User: How does a small binder grip a surface of strands and loops where scattered hydrophobic side chains lie among charges of both signs? The target is a carboxypeptidase regulatory-like domain-containing protein from Pirellulaceae.

Target sequence: MKNRFLVVLLFGSLLLVGCQGGDTEAVTGTVTLDGTPLPNAEIVFTPEEGGRPGSAITNDSGKYDLRYTVDKPGAPAGKYTVVIRTGTSKLGSDGSEVKVPEVVPAKYNRKTELTAEIIDGRTNQFDFDLKSSN

Starting minibinder, 65 residues: SVYEDFDRKADNPENFDEEQLEALMDAVKREVKEKGDSSDLQWAYRRVKQVYVDAREAKEAAANQ

A model of the two together, with the target as the first chain:
Amino acid sequence: MKNRFLVVLLFGSLLLVGCQGGDTEAVTGTVTLDGTPLPNAEIVFTPEEGGRPGSAITNDSGKYDLRYTVDKPGAPAGKYTVVIRTGTSKLGSDGSEVKVPEVVPAKYNRKTELTAEIIDGRTNQFDFDLKSSN
Amino acid sequence: SVYEDFDRKADNPENFDEEQLEALMDAVKREVKEKGDSSDLQWAYRRVKQVYVDAREAKEAAANQ
């Protein structure tokens, strides 16, 4: 019984109450690999000035919506280094774990060249069109 | 928020009750079955599972000698 309460709190934080007062900005976008949407990719925005990163997992359409904490979407304004990777597990629709191979080249992963700047009061959408070669 | 404690404790794996983490993972799996998966559920599952794995590895390392 208490487990459902905890899960609801984790995922029910999208309620409209009080979301506008935070110090984070909404951040969204898409990820493709060689022109195809890249699902189940982890995206990590690490602030160049230091501090807590924001992260997300892309959906089946390759879309992501960044999270700062379990209760708080987005990330603070500033400049970020971006890492994208897939080599991990995901939950299947039946709740089972499915292993996902790493398909993202090092230049977007461990040796990332990706950056983004999150700006207060603006739309922050960052689309990453990745190439598996070069 | 109620989840600030969770994130803070994740930096110190000795502070976690393994049964609580297993219950959280099971709750996320149950939500996926009932409502279908979403990127938020995938994110939450990976976060809790990473904490669980880190906590177990820390306990095993401490017990090894």

Advisor: It has to bury nonpolar surface while finding partners for the polar groups it covers. Every effect on binding here, like every structure, comes from computation rather than experiment. Each step alters the best design so far, the baseline. Swaps are in the binder, and the residues they touch are the target's.

User: How does a variant with D37L, in a loop, and Y45F, in helix 3, compare with the start?

Advisor: The start has no reliable modelled placement, and the variant is predicted to bind more tightly, becoming the baseline. L37 meets target L91 and S93, while F45 lies against S89, K90, L91 and E97. Together they probably help bury L91.

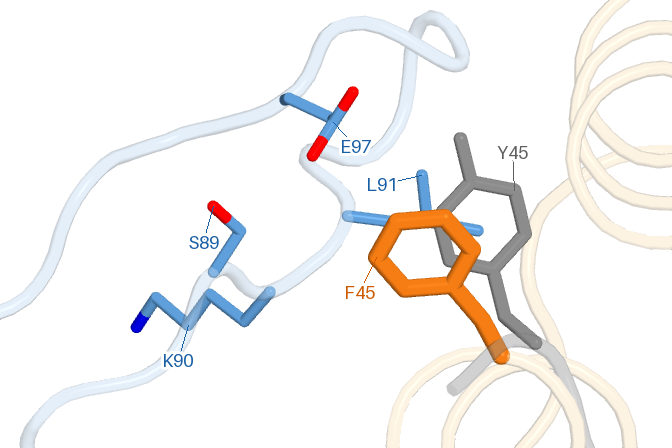
Y45F beside target S89, K90, L91 and E97, with the old side chain gray, the new orange and the target blue. The close-ups each come from a single predicted structure, whose polar contacts are dashed; the text follows the consensus of the predictions, so the two can differ.

User: Would Y3F in helix 1 with D40E in helix 3 bind better or worse?

Advisor: Y3 touches target L6 and L10; D40 touches V70 and forms a salt bridge with R67. Neither: predicted binding is about the same, so the baseline stays. Both new residues contact V70, possibly offsetting the loss of that bridge.

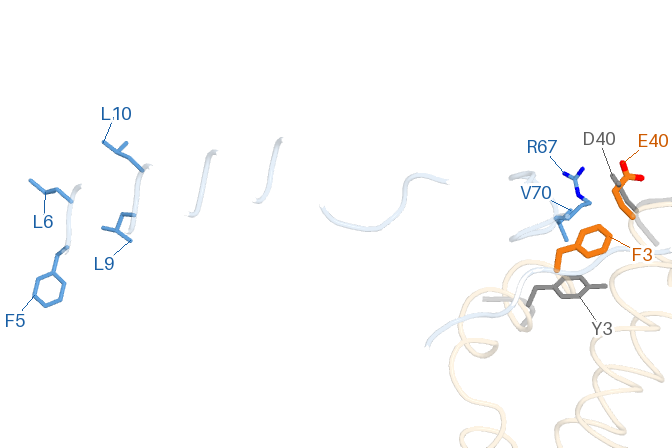
Y3F and D40E with target L6, L10, R67 and V70.

User: Will L37I with W43Q, in helix 3, engage the target more strongly?

Advisor: L37 covers target L91 and S93; W43 hydrogen-bonds to S55 and rests against R67, T69 and V70. No, less strongly, by prediction. The variant has no dependable placement. Losing the broad indole ring is a plausible cause, though neither swap is isolated.

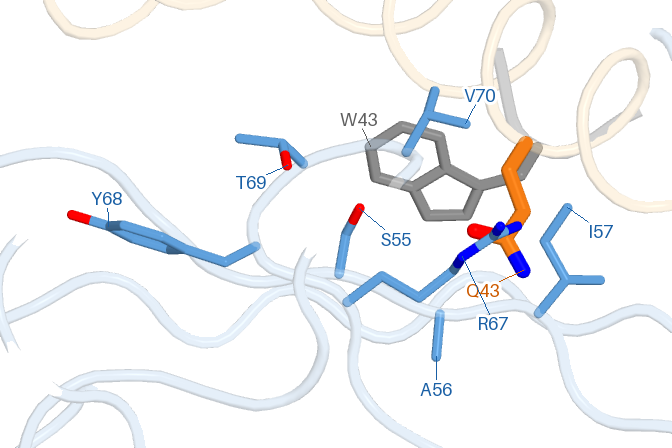
W43Q, overlaid on the baseline's pose, with target S55, R67, T69 and V70.

User: How does E4D, in helix 1, compare?

Advisor: E4 has no lasting target contact, and the variant is expected to bind much as the baseline does. D4 also finds no partner, so the acid's length seems unimportant.

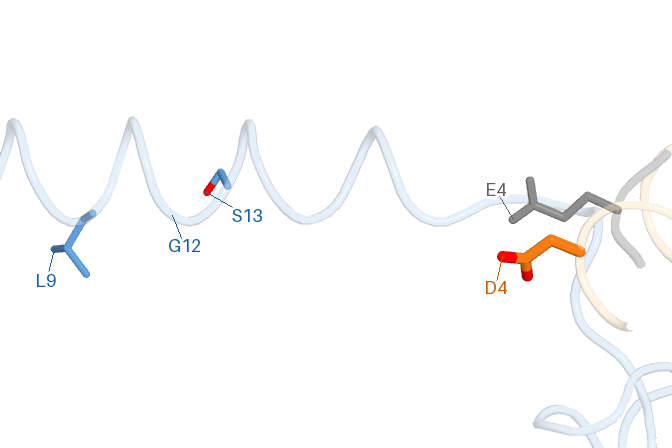
E4D with target L9, G12 and S13.

User: Would A10I in helix 1 with V28I in helix 2 be better or worse?

Advisor: A10 has no regular partner, and V28 grazes target L91. Better, the prediction says, and both swaps carry forward. I10 brushes R52 and I28 still grazes L91, while binder Y3 and Q50 gain contacts with target V70 and T88. The added bulk may adjust how the helices sit.

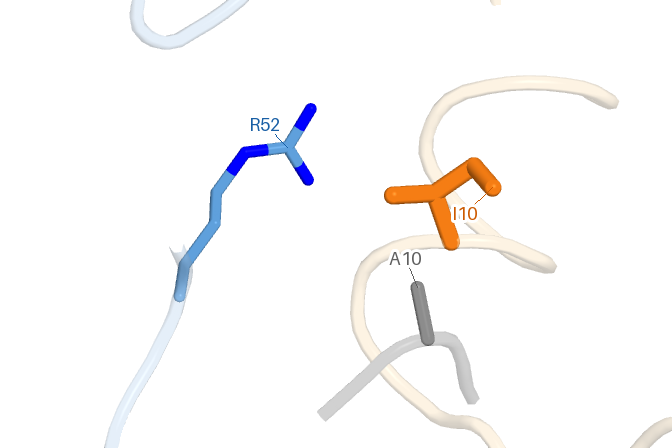
A10I beside target R52.

User: Will V32S in helix 2 with Q42K in helix 3 strengthen binding?

Advisor: V32 rests on target G95; Q42 lies along K90 and L91, hydrogen-bonding to the L91 backbone. No, predicted binding weakens. S32 only skims L91 and G95, K42 hardly reaches I57, and binder R46 loses hydrogen bonds. Either swap could be loosening the hold around target L91.

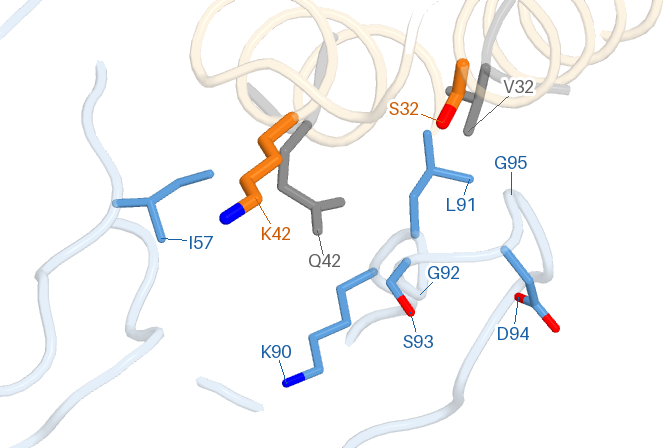
V32S and Q42K with target I57, K90, L91 and G95.

User: How does V32L with R46L, in helix 3, compare?

Advisor: V32 touches target G95; R46 hydrogen-bonds to N40 and T88 and lies against I57 and K90. Modelled binding is far weaker, with no trustworthy placement. Leucine cannot replace arginine's side-chain hydrogen bonds, though extra bulk at binder position 32 may also matter.

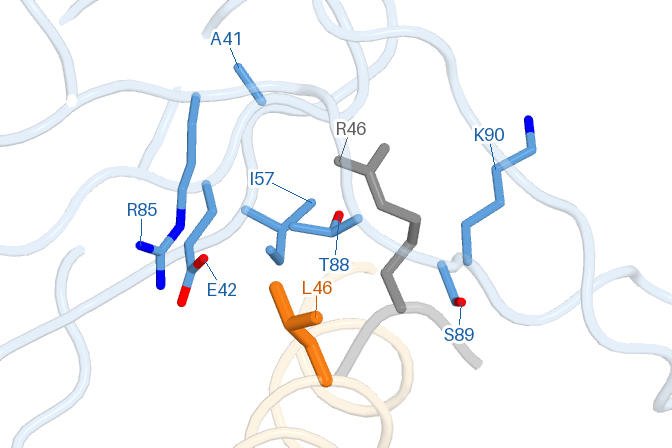
R46L with target I57, T88 and K90.

User: Would V2I with I10E, both in helix 1, do better or worse?

Advisor: V2 has no settled contact, and I10 brushes target R52. Neither; the prediction is about level. E10 contacts R52 and bonds to it through the backbone, but binder D7 and D11 lose their salt bridges to it, apparently an even trade.

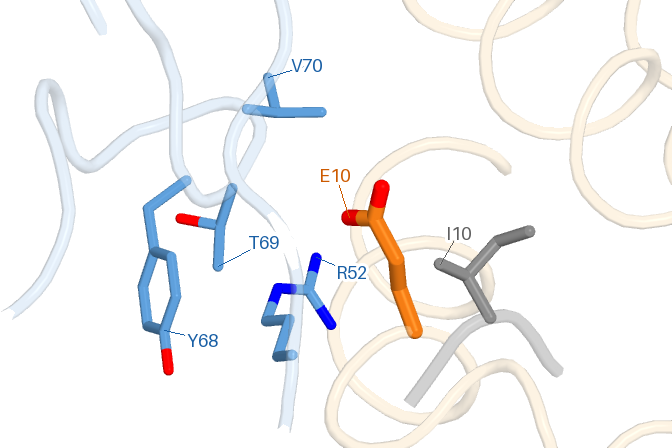
I10E with target R52, Y68, T69 and V70.

User: Will V32S alone engage the target more strongly?

Advisor: V32 sits against target G95. No, about as strongly in the model, although S32 only skims L91 and G95. That points to Q42K as the likely liability in the earlier pair.

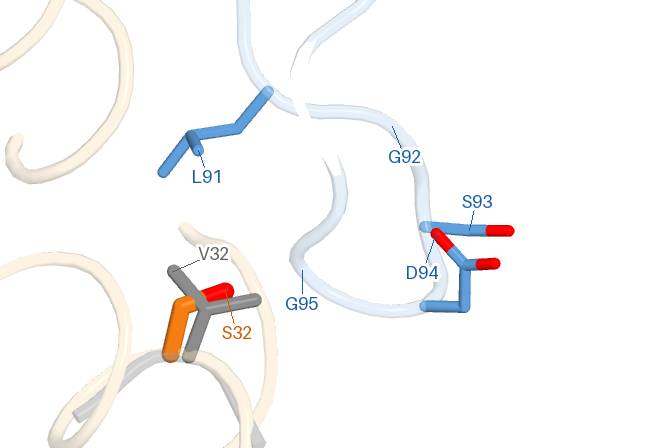
V32S with target L91 through G95.

User: How does K29R, in helix 2, with W43Y compare?

Advisor: K29 touches target L91 and pairs with E97; W43 bonds to S55 and covers A56, R67, T69 and V70. The variant is predicted to bind more weakly. R29 trades E97 for the G95 backbone, while Y43 keeps the loop contacts but loses S55 and A56. Either loss could account for it.

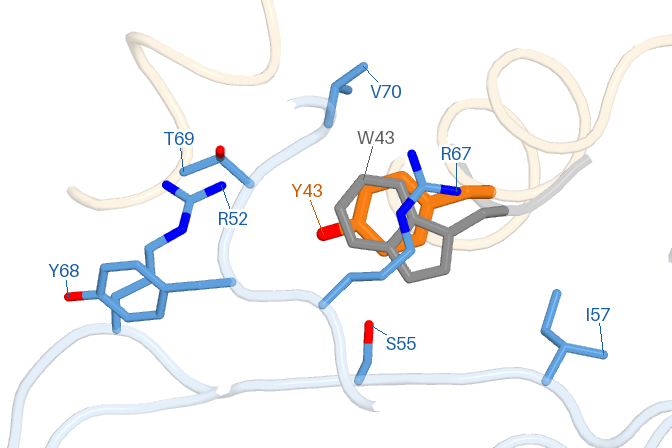
W43Y with target S55, R67, T69 and V70.

User: Would D7E, in helix 1, with F45D be better or worse?

Advisor: D7 pairs with target R52 and touches T69; F45 covers S89, K90, L91 and E97. Worse, as computed. E7 keeps both partners, but D45 retains only the L91 packing and puts an acid near E97. Repulsion and lost burial are the likely costs.

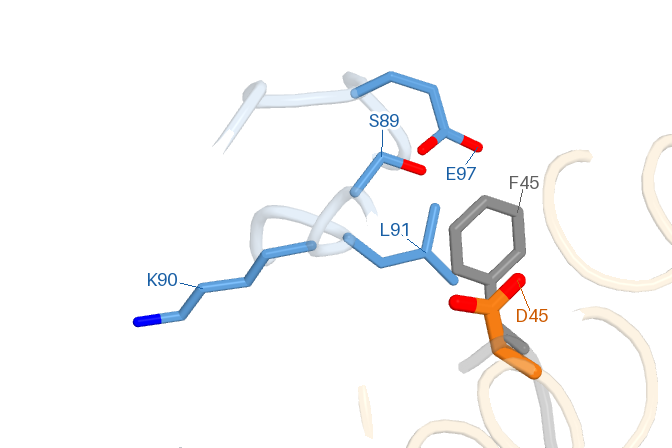
F45D with target S89, K90, L91 and E97.

User: Will R46K with R47I, in helix 3, strengthen binding?

Advisor: R46 bonds to target N40 and T88; R47 lightly contacts E42, V44, P53 and S55. No, weaker binding is expected. K46 keeps T88 but misses N40, and I47 rests on S55. Lysine's more limited hydrogen bonding may contribute, but the swaps cannot be separated.

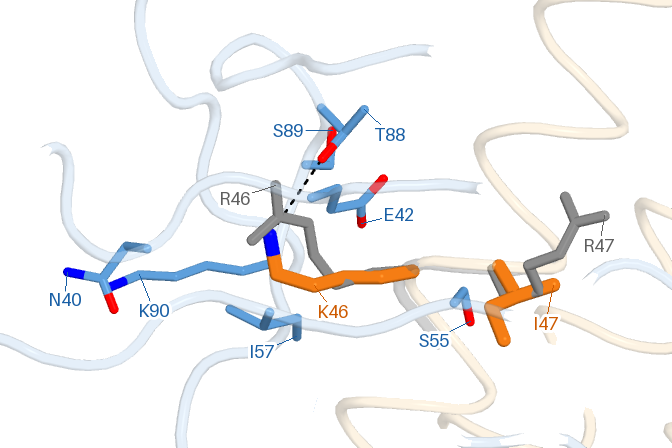
R46K and R47I with target N40, E42, S55 and T88.

User: How does D40K with Q42M compare?

Advisor: D40 pairs with target R67, and Q42 holds K90 and L91. Predicted binding is weaker. K40 touches V70 without the salt bridge, and M42 shifts to I57, abandoning the L91 backbone. Both lost polar links plausibly matter.

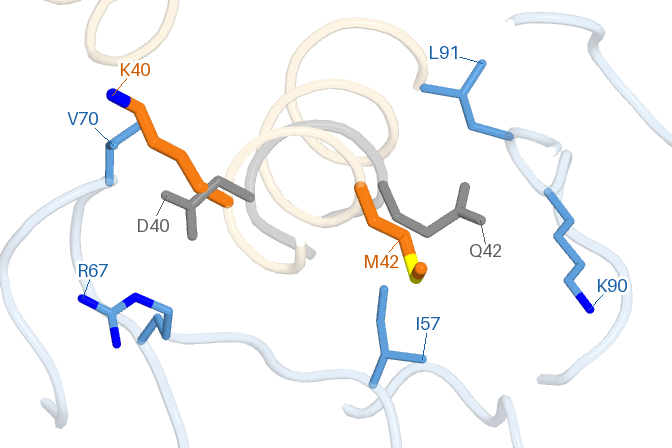
Q42M and D40K with target I57, R67, V70, K90 and L91.

User: Would K9V, in helix 1, bind better or worse?

Advisor: K9 makes no consistent target contact. Far better, by prediction, and this becomes the baseline. V9 makes none either, but binder W43 gains target Y68, and binder R47 gains a backbone hydrogen bond with target E42. Direct contact cannot explain this; a shift in helix packing might.

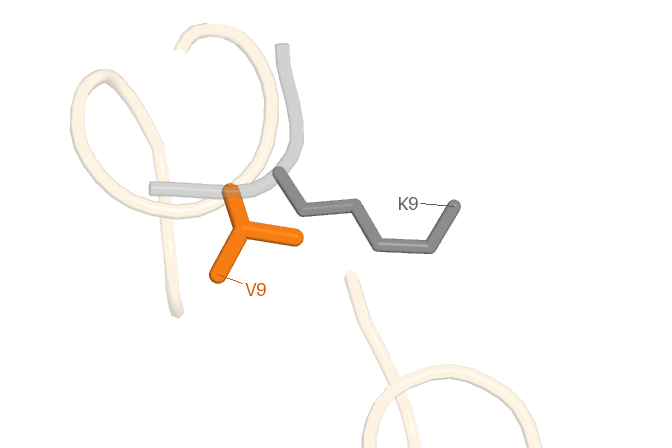
K9V, with no target residue near enough to draw.

User: Will D40N with D54E, in helix 3, engage more strongly?

Advisor: D40 pairs with target R67 and touches V70; D54 grazes R85. No, about as strongly in the prediction. N40 keeps a hydrogen bond to R67, and E54 forms a salt bridge with R85, perhaps compensating for the one lost.

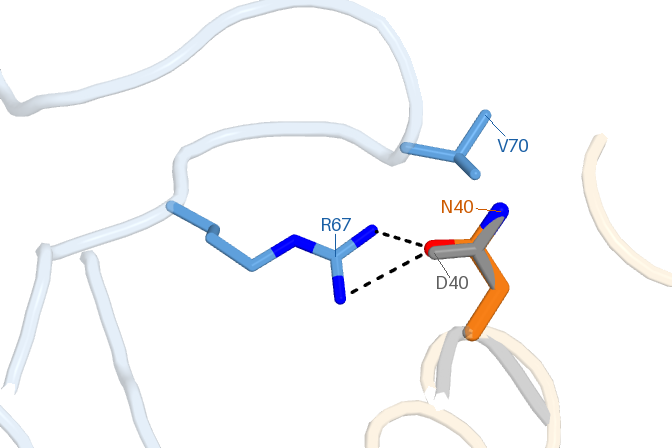
D40N with target R67 and V70.

User: How does D40W compare?

Advisor: D40 again starts against target R67 and V70. The variant is modelled to bind more weakly. W40 touches V70 without pairing with R67, and binder W43 loses target Y68 and V70, suggesting that the new ring crowds its neighbour.

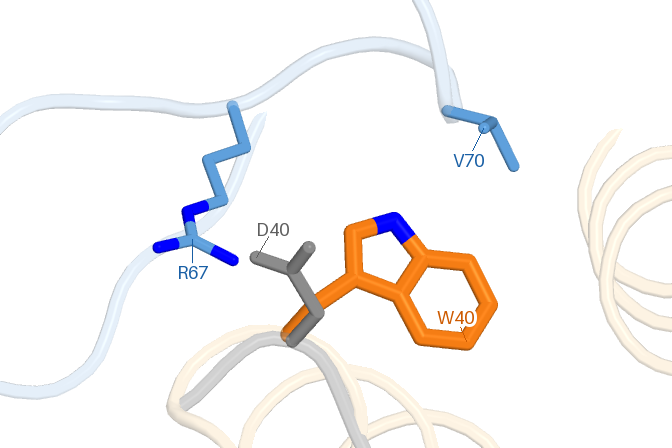
D40W with target R67 and V70.

User: Would D7E with R47E be better or worse?

Advisor: D7 pairs with target R52; R47 pairs with E42 and touches V44, though close to positive R85. Worse, the model indicates. E7 keeps R52, while E47 bonds to S55 but faces negative E42. The charge reversal is the likelier cause.

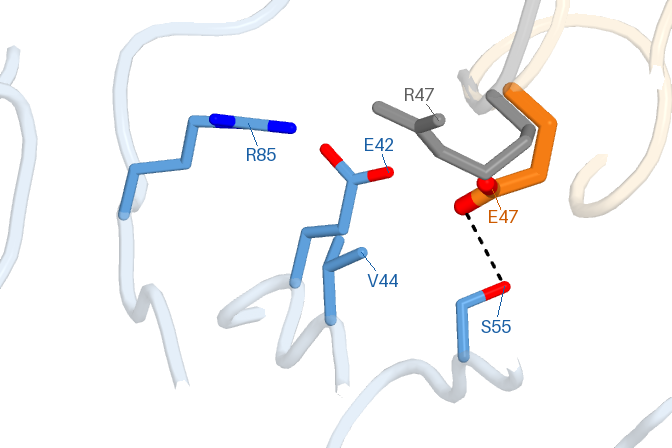
R47E with target E42, V44, S55 and R85.

User: Will S39Y, in helix 3, with R46V strengthen binding?

Advisor: S39 grazes target R67; R46 bonds to N40 and T88 and touches I57 and K90. No, predicted strength is about equal. V46 fits against E42, I57 and T88, while Y39 contacts I57 and bonds to its backbone. These contacts may make up for arginine's, so it appears replaceable in this combination.

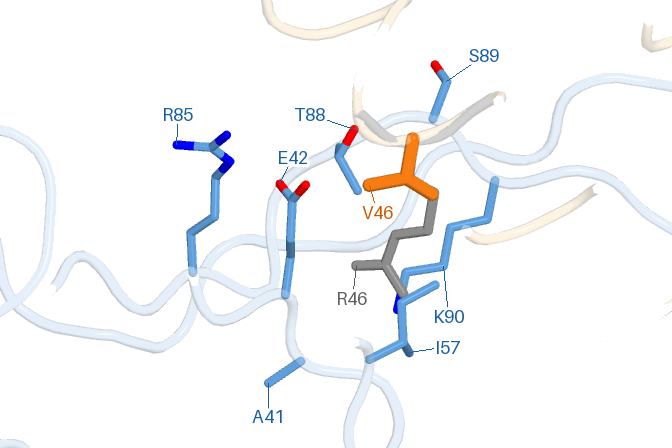
R46V with target E42, I57 and T88.

User: How does F45R with Q50E, in helix 3, compare?

Advisor: F45 covers target S89, K90, L91 and E97; Q50 touches R85 and T88. Computed binding is far weaker. R45 and E50 form salt bridges with E97 and R85, but the aromatic packing is gone and E50 approaches negative E42. The new bridges apparently cannot repay those costs.

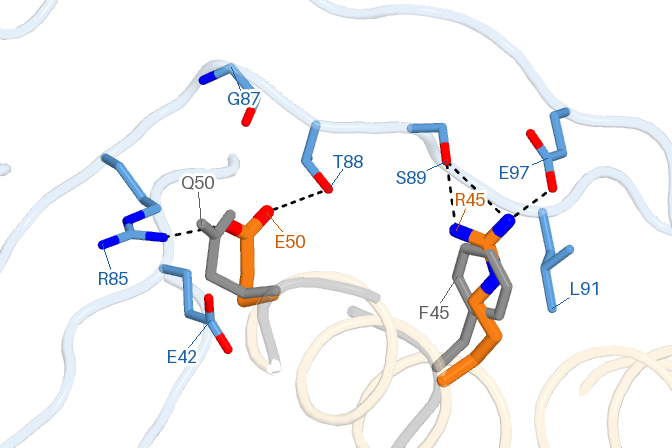
F45R and Q50E with target E42, R85, L91 and E97.

User: Which design comes out best overall?

Advisor: The one carrying K9V, A10I, V28I, D37L and Y45F, predicted to bind far better than the start, with a confidently modelled interface.

Its sequence: SVYEDFDRVIDNPENFDEEQLEALMDAIKREVKEKGLSSDLQWAFRRVKQVYVDAREAKEAAANQ

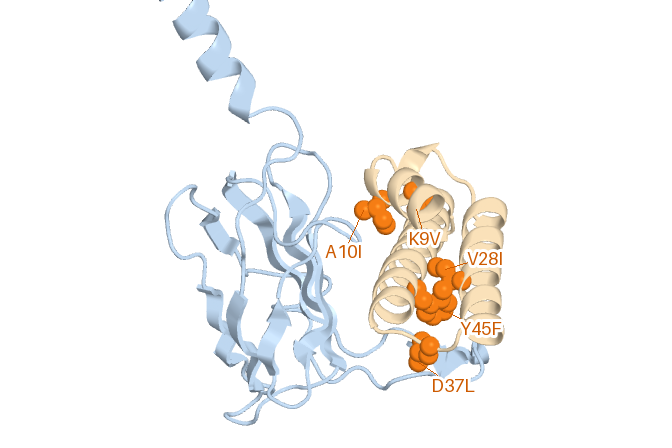
The final complex, with the target pale blue, the binder pale orange and side chains changed from the start as orange spheres.

User: What does this target want from a binder?

Advisor: The predictions favor an interface carried by helix 3. Around target L91, they favor nonpolar L37 and F45 on the binder, with Q42 bonding to the target backbone. Binder position 43 suits tryptophan, which spans target S55 and the R67 to V70 loop. Position 46 suits arginine, reaching target N40 and T88, although valine is tolerated alongside binder Y39.

The favored charges are complementary: binder D7 and D11 face target R52, binder D40 faces R67, binder R47 faces E42, and binder K29 and K49 face E97. Valine at binder position 9 and the isoleucine pair at 10 and 28 seem to help mostly indirectly.

The predictions argue against a charge at binder position 45, a bulky ring or positive charge at 40, losing the hydrogen bond from 42, and acids near target E42. Most of these lessons rest on paired swaps, so they remain inferences.